# Reading a nanobody interface, one mutant at a time

The target, a tetratricopeptide repeat protein from Oscillatoriophycideae (possibly one domain of it): MAACNNAETLAPNDLNIKDSRGLVRALTGDNKGAIEDFQAFIQGTNNREAEERRQSWINDLENNQNPFTSEELDKLKKESESN

The starting binder, a nanobody: QVQLVESGGGLVQPGGSLRLSCAASGSIPGVLGRGWYRQAPGKQRELVAHIFINGFANYADSVKGRFTISRDNAKNTVYLQMNSLKPEDTAVYYCNELPYSVRYGYVDIYDDEGSWGQGTQVTVSS

In silico complex, binder last:
């Protein structure tokens, strides 16, 4: 049995919780906790675009680059409004 | 509660520089950082720049390359260095915290609508 199938999709609300806590952690200086939350998001999603986006955020944080530009925050706000 | 005091405004000629200070006392839970805003006569207040607790900063397009926001954690103070000032930068400048709320599982970063100080006037005039 492949272990990769045990990292199944989280419910959408659980994924939003990881995103929300990860974002707050990143902006308040807890990069390790933020990366853990975004990694959990990646393991729990079946959406490749969403996975790649959180991996990009992780990469930026690991390199002391800001993934949460005004543009990215605006995109996140617009996405929440369309739900 | 946090009390924020803006200072450093003044009258300058175009091309001049000013450094604004936003000193805070106390702390407010549920904030992600601090921002500088401005309001010109007859216009709505707009975000100029913000800096998060982790030191990341964002700028409005109209000020990119001219303004720099920075933070001194030891003094609990946020600065706005304004260079190459233009008449259209004339406004009252306000500092505020960046609180957040969670909506449908997403974080919404907003200004604290109930906590605006007197601000500091910046006038750029030839």
């Amino acid at each position: 049995m492949a272990a990769c199938n045990n990292a199944e999709t989280l419910a959408p609300n659980d994924l939003n919780i990881k995103d929300s806590r990860g974002l707050v952690r990143a902006l308040t200086g807890d990069n390790k906790g933020a990366i853990e939350d975004f990694q959990a998001f990646i393991q729990g999603t079946n959406n490749r675009e969403a996975e790649e986006r959180r991996q990009s955020w992780i990469n930026d944080l690991e390199n002391n680059q800001n993934p949460f530009t005004s543009e990215e925050l605006d995109k996140l706000k617009k996405e929440s409004e369309s739900n | 509660q946090v009390q924020l005091v803006e200072s450093g405004g003044g009258l300058v000629q175009p091309g001049g520089s000013l450094r604004l200070s936003c000193a805070a006392s106390g702390s407010i839970p549920g904030v992600l950082g601090r921002g500088w805003y401005r309001q010109a006569p007859g216009k709505q207040r707009e975000l100029v720049a913000h800096i998060f607790i982790n030191g990341f900063a964002n700028y409005a397009d109209s000020v990119k390359g001219r303004f720099t926001i920075s933070r001194d954690n030891a003094k609990n103070t946020v600065y706005l260095q304004m260079n190459s000032l233009k008449p259209e930068d004339t406004a009252v400048y306000y500092c505020n915290e960046l609180p957040y709320s969670v909506r449908y599982g997403y974080v919404d970063i907003y200004d604290d609508e109930g906590s605006w100080g007197q601000g500091t006037q910046v006038t750029v005039s030839s």

The site is largely helical. One target helix presents Asn16, Ser20 and a hydrophobic patch of Leu23, Val24 and Leu27, which meets Leu32 in the binder's CDR1 loop, Phe52 in CDR2, and Tyr100 and Val107 in CDR3. CDR2 also hydrogen-bonds to the backbone at the end of that helix and reaches the target loop around Asn66, while CDR3 extends along the target from Leu73 to Asn83.

All structures and changes in binding described here are computed predictions, not measurements. Residues are numbered sequentially along each chain, not by an antibody scheme. Every substitution is in the binder, and each mutant is made from and compared with the running best, initially the starting design.

## 1. What happens with tryptophan in place of Leu32 and serine in place of Asp108?

The mutant is expected to be a weaker binder, so the starting design stays. Leu32 rests against the target's Val24 and Leu27, whereas the larger tryptophan meets Leu27 and Leu73. Serine gives up the salt bridge from Asp108 to the target's Lys77. CDR2 gains some packing but loses hydrogen bonds to the target backbone at Ala26 and Leu27. Either the added bulk or the missing charge could be responsible.

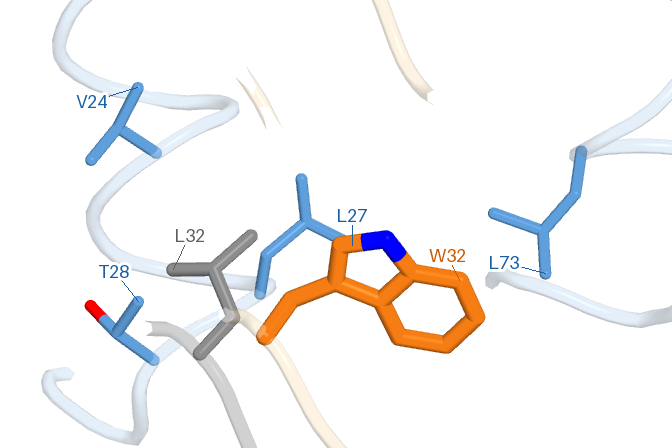
Tryptophan in place of Leu32, with the old side chain gray, the new one orange, and the target's Val24, Leu27, Thr28 and Leu73 blue. Throughout, dashed lines are the polar contacts of just the one model drawn; a bond that most other predictions lack is treated as absent in the text.

## 2. What about tyrosine in place of Phe56 and leucine in place of Val107?

A weaker binder is expected, and neither substitution is kept. Phe56 lies against the target's Leu61, Asn64, Gln65 and Asn66. Tyrosine retains only Asn66, and the binder's Asn58 loses its hydrogen bond to that residue. Leu107 preserves valine's packing and adds a backbone hydrogen bond to the target's Ser20, so tyrosine's extra hydroxyl seems the likelier cause.

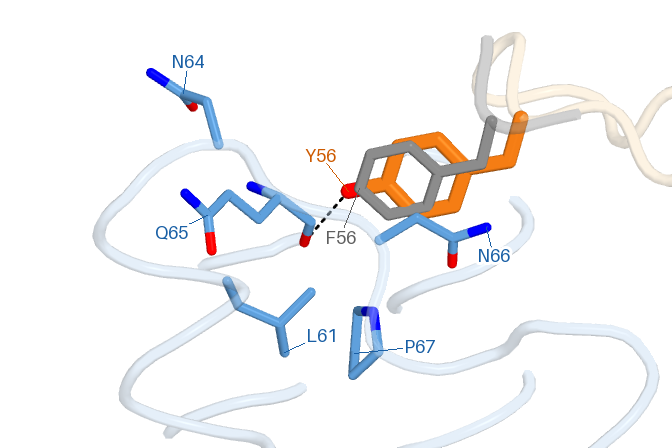
Tyrosine in place of Phe56, beside the target's Leu61 and Asn64 to Pro67.

## 3. How does the binder fare with isoleucine in place of Phe56, leucine in place of Tyr100 and threonine in place of Gly105?

It is expected to be a much weaker binder and is set aside. No reliable bound arrangement emerges, so only the old contacts offer clues. Two aromatic rings disappear, one from the target loop around Asn66 and one from the target's Val24. Branched threonine may also restrict the backbone where Gly105 hydrogen-bonds to the target's Ser20.

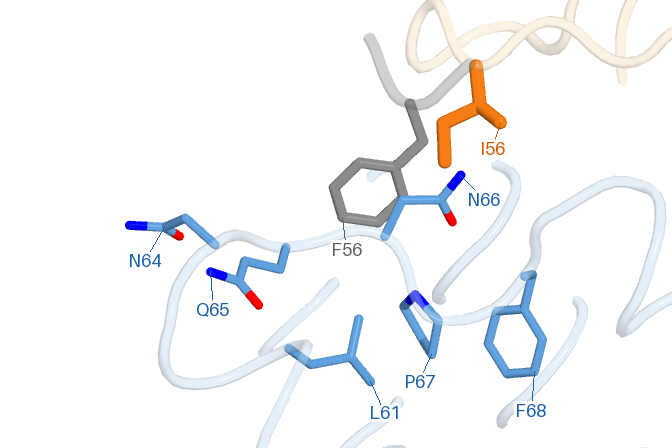
Isoleucine in place of Phe56, with the target's Leu61 and Asn64 to Phe68.

## 4. What follows from threonine in place of Ala57, serine in place of Pro99 and histidine in place of Arg103?

This mutant is expected to be a far weaker binder and is dropped. Position 57 only grazes the target's Asn66, before and after, and the other two make no lasting contact. Elsewhere, the binder's Leu32 leaves the target's Val24, and its Ile53 loses a backbone hydrogen bond with the target's Leu27. Altered loop shape is possible, but the contacts do not explain so large an effect.

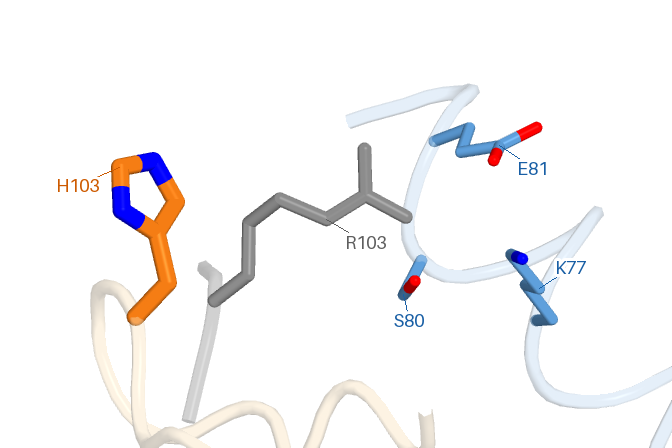
Histidine in place of Arg103, with the target's Lys77, Ser80 and Glu81.

## 5. What if the binder has asparagine in place of Phe52, leucine in place of both Phe56 and Ile109, and serine in place of Gly105?

The expectation is a much weaker binder, and all four are discarded. The mutant cannot be placed on the target with confidence. In the running best, Phe52 spans the target's Leu27 and Leu73, and the binder's Ile109 also touches the latter. A small, polar asparagine probably covers those leucines poorly, though the other substitutions may share the blame.

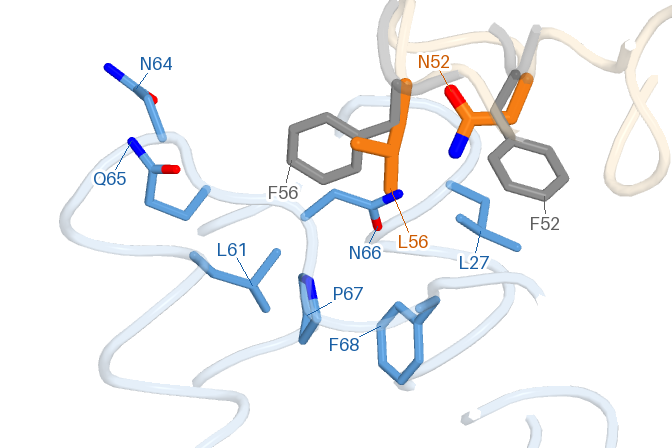
Leucine in place of Phe56 and asparagine in place of Phe52, overlaid on the earlier pose near the target's Leu27, Leu61 and Asn66.

## 6. What comes of leucine in place of Asn54 and phenylalanine in place of Tyr106?

The pair is expected to make a far weaker binder and is not retained. Asn54 hydrogen-bonds to the target backbone at Ala26 and Leu27, and the binder's Tyr106 to the target's Asn83. Neither new side chain can form a hydrogen bond, which may matter, but the mutant's position is too uncertain to show new contacts.

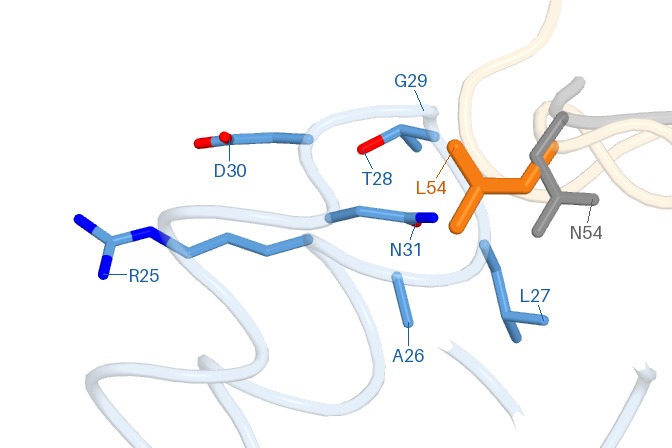
Leucine in place of Asn54, overlaid on the earlier pose beside the target's Arg25 to Asn31.

## 7. What is the effect of serine in place of Ile53, phenylalanine in place of Tyr100 and histidine in place of Arg103?

A much weaker binder is expected, leaving the running best unchanged. Ser53 still touches the target's Thr28 but lacks the backbone hydrogen bond with Leu27. Phe100 stays on the target's Val24, and His103 brushes its Ser80. Although the binder's Tyr104 and Tyr106 gain packing, its Leu32 and Val107 both lose the target's Val24, and Val107 also leaves the target's Ser20. Gains at the edges apparently cannot offset a loosened center.

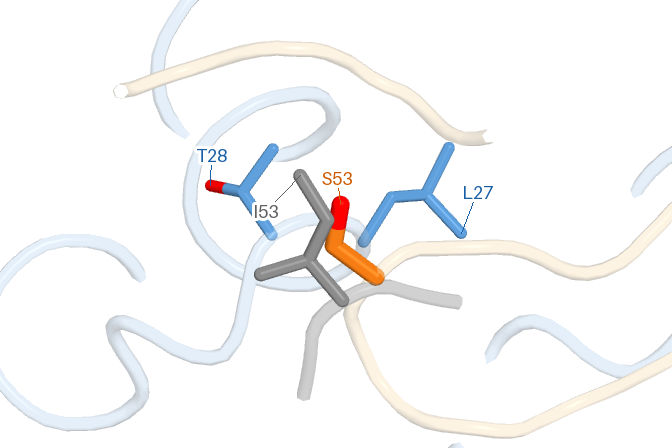
Serine in place of Ile53, with the target's Leu27 and Thr28.

## 8. How about phenylalanine in place of Asn54 and glutamine in place of Tyr106?

The result is expected to be a far weaker binder, so both are dropped. There is no dependable model of this complex. A bulky ring may fit poorly where Asn54 bonds to the end of the target helix, and glutamine lacks the flat surface that Tyr106 lays on the target's Ser80.

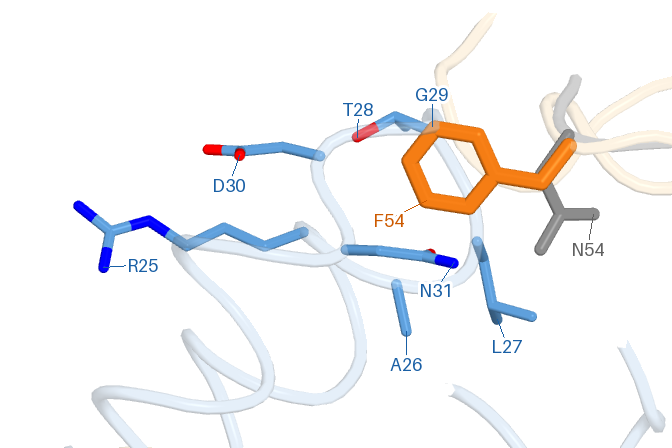
Phenylalanine in place of Asn54, superimposed on the earlier pose with the target's Arg25 to Asn31.

## 9. What happens with serine in place of Leu32, tyrosine in place of Phe52 and aspartate in place of Val102?

This combination is expected to be a much weaker binder and goes no further. How it would sit on the target is unclear. Leu32 and Phe52 both cover the target's Leu27, while Val102 skims the target's Ser20. All three replacements add polarity, which plausibly makes burial near the hydrophobic patch more costly.

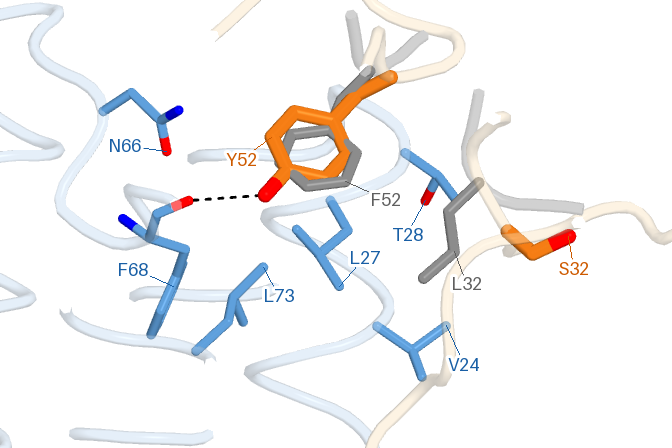
Tyrosine in place of Phe52 and serine in place of Leu32, with target residues including Val24, Leu27 and Leu73.

## 10. What about glycine in place of both Asn54 and Tyr104, and isoleucine in place of Val102?

The mutant is expected to be a stronger binder and becomes the running best. Gly54 keeps the backbone hydrogen bond with the target's Leu27, while giving up packing there and the bond to Ala26. Ile102, like valine, only skims the target's Ser20. Backbone hydrogen bonds from binder positions 104 and 105 to the target's Asn16 and Ser20 disappear, as does Leu32's contact with the target's Val24.

These losses do not explain the gain. Glycine can adopt backbone angles that strain other residues, so the loops may sit more comfortably, but no substitution is tested alone.

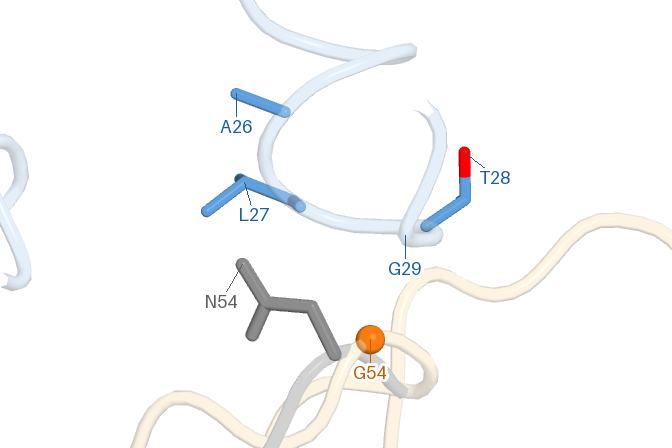
Glycine in place of Asn54, beside the target's Ala26 to Gly29.

## 11. What follows from proline in place of Gly104, glycine in place of Val107 and histidine in place of Asp108?

A far weaker binder is expected, and mutant 10 remains the running best. The binder shifts, and none of the three new residues holds a contact. Gly104 and Asp108 have only glancing contacts to lose, but Val107 nestles against the target's Ser20, Leu23 and Val24. Removing that side chain probably costs an anchor, and proline may also reshape the loop.

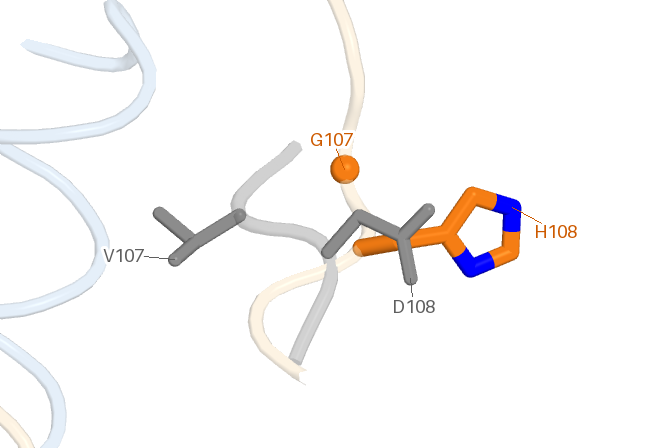
Glycine in place of Val107 and histidine in place of Asp108, with the old binder overlaid on the new pose and no target residue near enough to draw.

## 12. What comes of arginine in place of Leu32 and leucine in place of Ile53?

Together they are expected to give a much weaker binder, and neither is carried forward. Arg32 loses leucine's contact with the target's Leu27, and Leu53 only grazes the target's Leu27 and Thr28. The binder's Ile102 gains the target's Val24, but Tyr100 and Val107 lose it, and Val107 also leaves the target's Ser20. A long, charged side chain seems ill suited to this nonpolar surface.

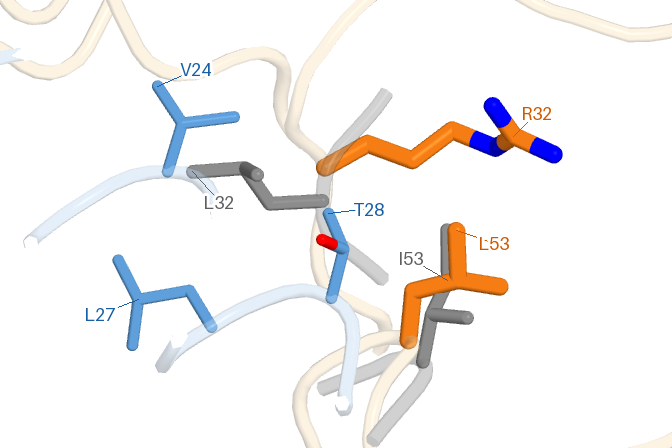
Leucine in place of Ile53 and arginine in place of Leu32, with the target's Val24, Leu27 and Thr28.

## 13. What if the binder has serine in place of Ile28, isoleucine in place of Pro99, asparagine in place of Asp112 and aspartate in place of Glu113?

It is expected to be a stronger binder, and all four join the running best. None of these positions touches the target consistently, before or after. However, hydrogen bonds appear from the binder's Arg103, Gly105 and Tyr106 to the target's Ser80 backbone, Ser20 and Asn83, respectively. This suggests an indirect effect on how CDR3 lies, which cannot be assigned to any one substitution.

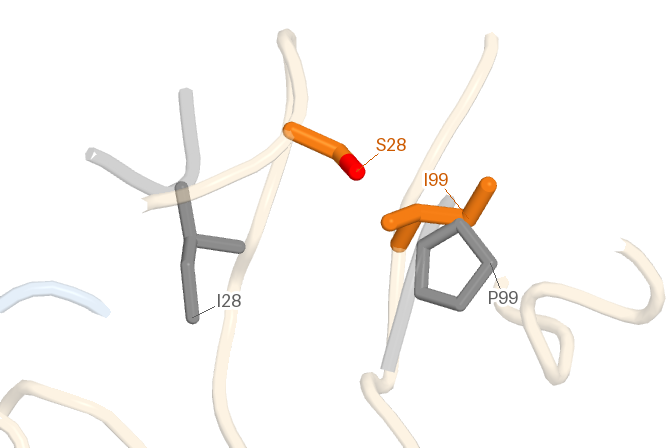
Serine in place of Ile28 and isoleucine in place of Pro99, with the old binder overlaid on the new pose and no target residue within drawing range.

## 14. What is the effect of arginine in place of Gly30 and asparagine in place of Ile53?

A stronger binder is expected, so both are carried forward. Position 30 still has no stable contact. Asn53 gives up isoleucine's packing on the target's Thr28 but retains the backbone hydrogen bond with Leu27, suggesting that this packing is dispensable. Meanwhile, the binder's Ile102 and Tyr106 settle against the target's Ser20 and Glu79, respectively. Either substitution could underlie the gain.

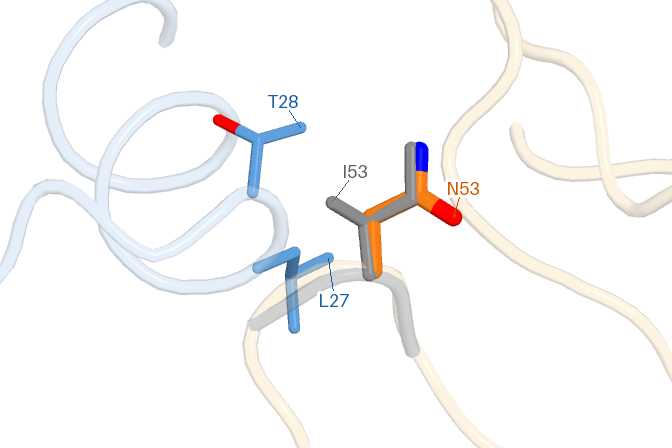
Asparagine in place of Ile53, beside the target's Leu27 and Thr28.

## 15. How does the binder fare with phenylalanine in place of Leu32, valine in place of Ile102 and leucine in place of Val107?

It is expected to be a far weaker binder, so mutant 14 stays. Phe32 still meets the target's Leu27, but Val102 only brushes the target's Ser20 and Val24. Leu107 keeps the target's Leu23 and gains a backbone hydrogen bond to its Ser80, while losing Ser20 and Val24. The binder's Asn53 and Gly54 both lose their backbone bonds with the target's Leu27. All three replacements are hydrophobic, so shape appears to matter too.

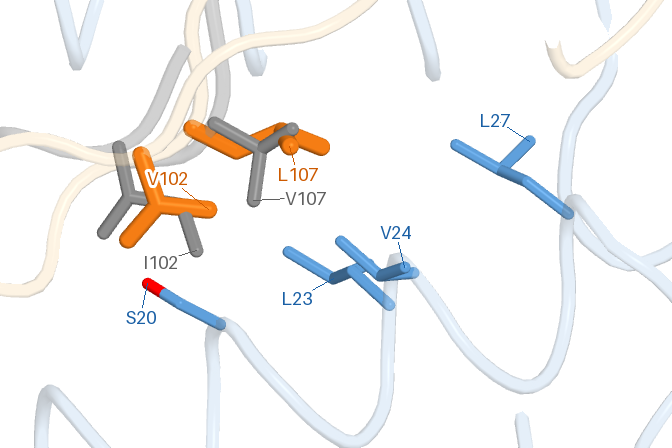
Leucine in place of Val107 and valine in place of Ile102, with the target's Ser20, Leu23, Val24 and Leu27.

## 16. What happens with leucine in place of Gly54, serine in place of Phe56 and glutamate in place of Gly105?

The mutant is expected to be a much weaker binder and is discarded. No trustworthy placement emerges. Serine is probably too small to replace Phe56 against the target's Leu61 and Gln65 to Pro67. Leucine may crowd the backbone bond with the target's Leu27, and glutamate adds bulk and charge where Gly105 skims the target's acidic Asp19.

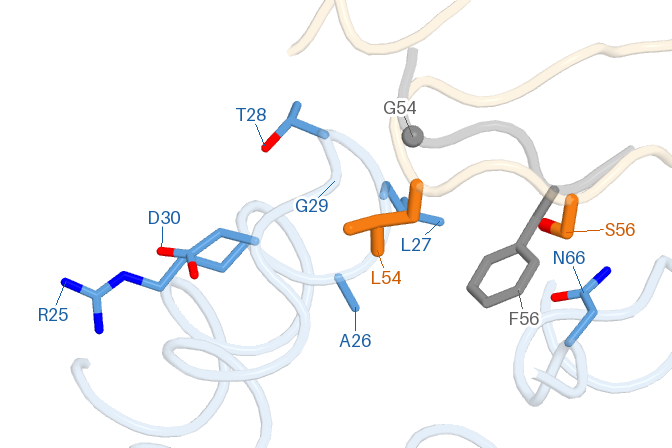
Serine in place of Phe56 and leucine in place of Gly54, overlaid on the earlier pose with the target's Arg25 to Asp30 and Asn66.

## What this target wants from a binder

Mutant 14, which includes the substitutions of mutants 10 and 13, is the best overall. It is expected to be a far stronger binder than the starting design, and its interface is predicted with confidence.

Its sequence: QVQLVESGGGLVQPGGSLRLSCAASGSSPRVLGRGWYRQAPGKQRELVAHIFNGGFANYADSVKGRFTISRDNAKNTVYLQMNSLKPEDTAVYYCNELIYSIRGGYVDIYDNDGSWGQGTQVTVSS

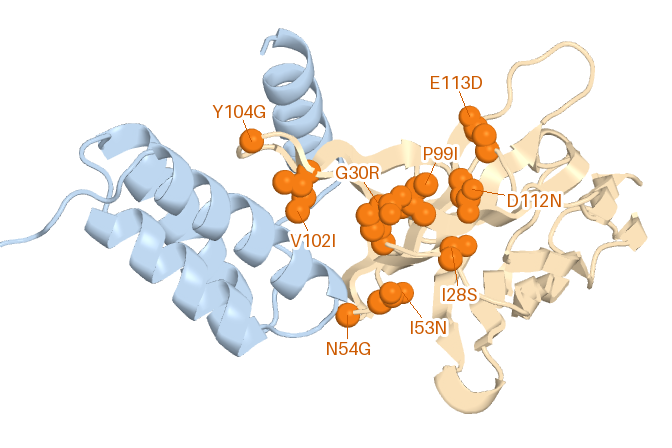
The final complex, with the target pale blue, the binder pale orange and side chains that differ from the start as orange spheres.

The predictions favor closely fitted hydrophobic cover: binder Leu32 and Phe52 on the target's Leu27, Tyr100 on its Val24, and a compact Val107 among its Ser20, Leu23 and Val24. At the end of that helix, they favor backbone hydrogen bonds from binder positions 53 and 54 to the target's Leu27, which asparagine and glycine supply.

On the flanks, the favored design lays the ring of Phe56 against the target's Leu61 and Gln65 to Pro67, and bonds Asn58, never varied here, to the target's Asn66 and Phe68 backbone. The binder's Arg103, Tyr106 and Asp108 provide polar partners around the target's Ser80 and Asn83. Positions without direct contacts are also worth exploring.

The predictions disfavor large hydrophobic residues at binder position 54, polar or bulkier ones at 32, replacing either Phe52 or Phe56, adding a side chain at 105, and resizing Val107. Because every mutant combines substitutions, these preferences are inferred from patterns across mutants.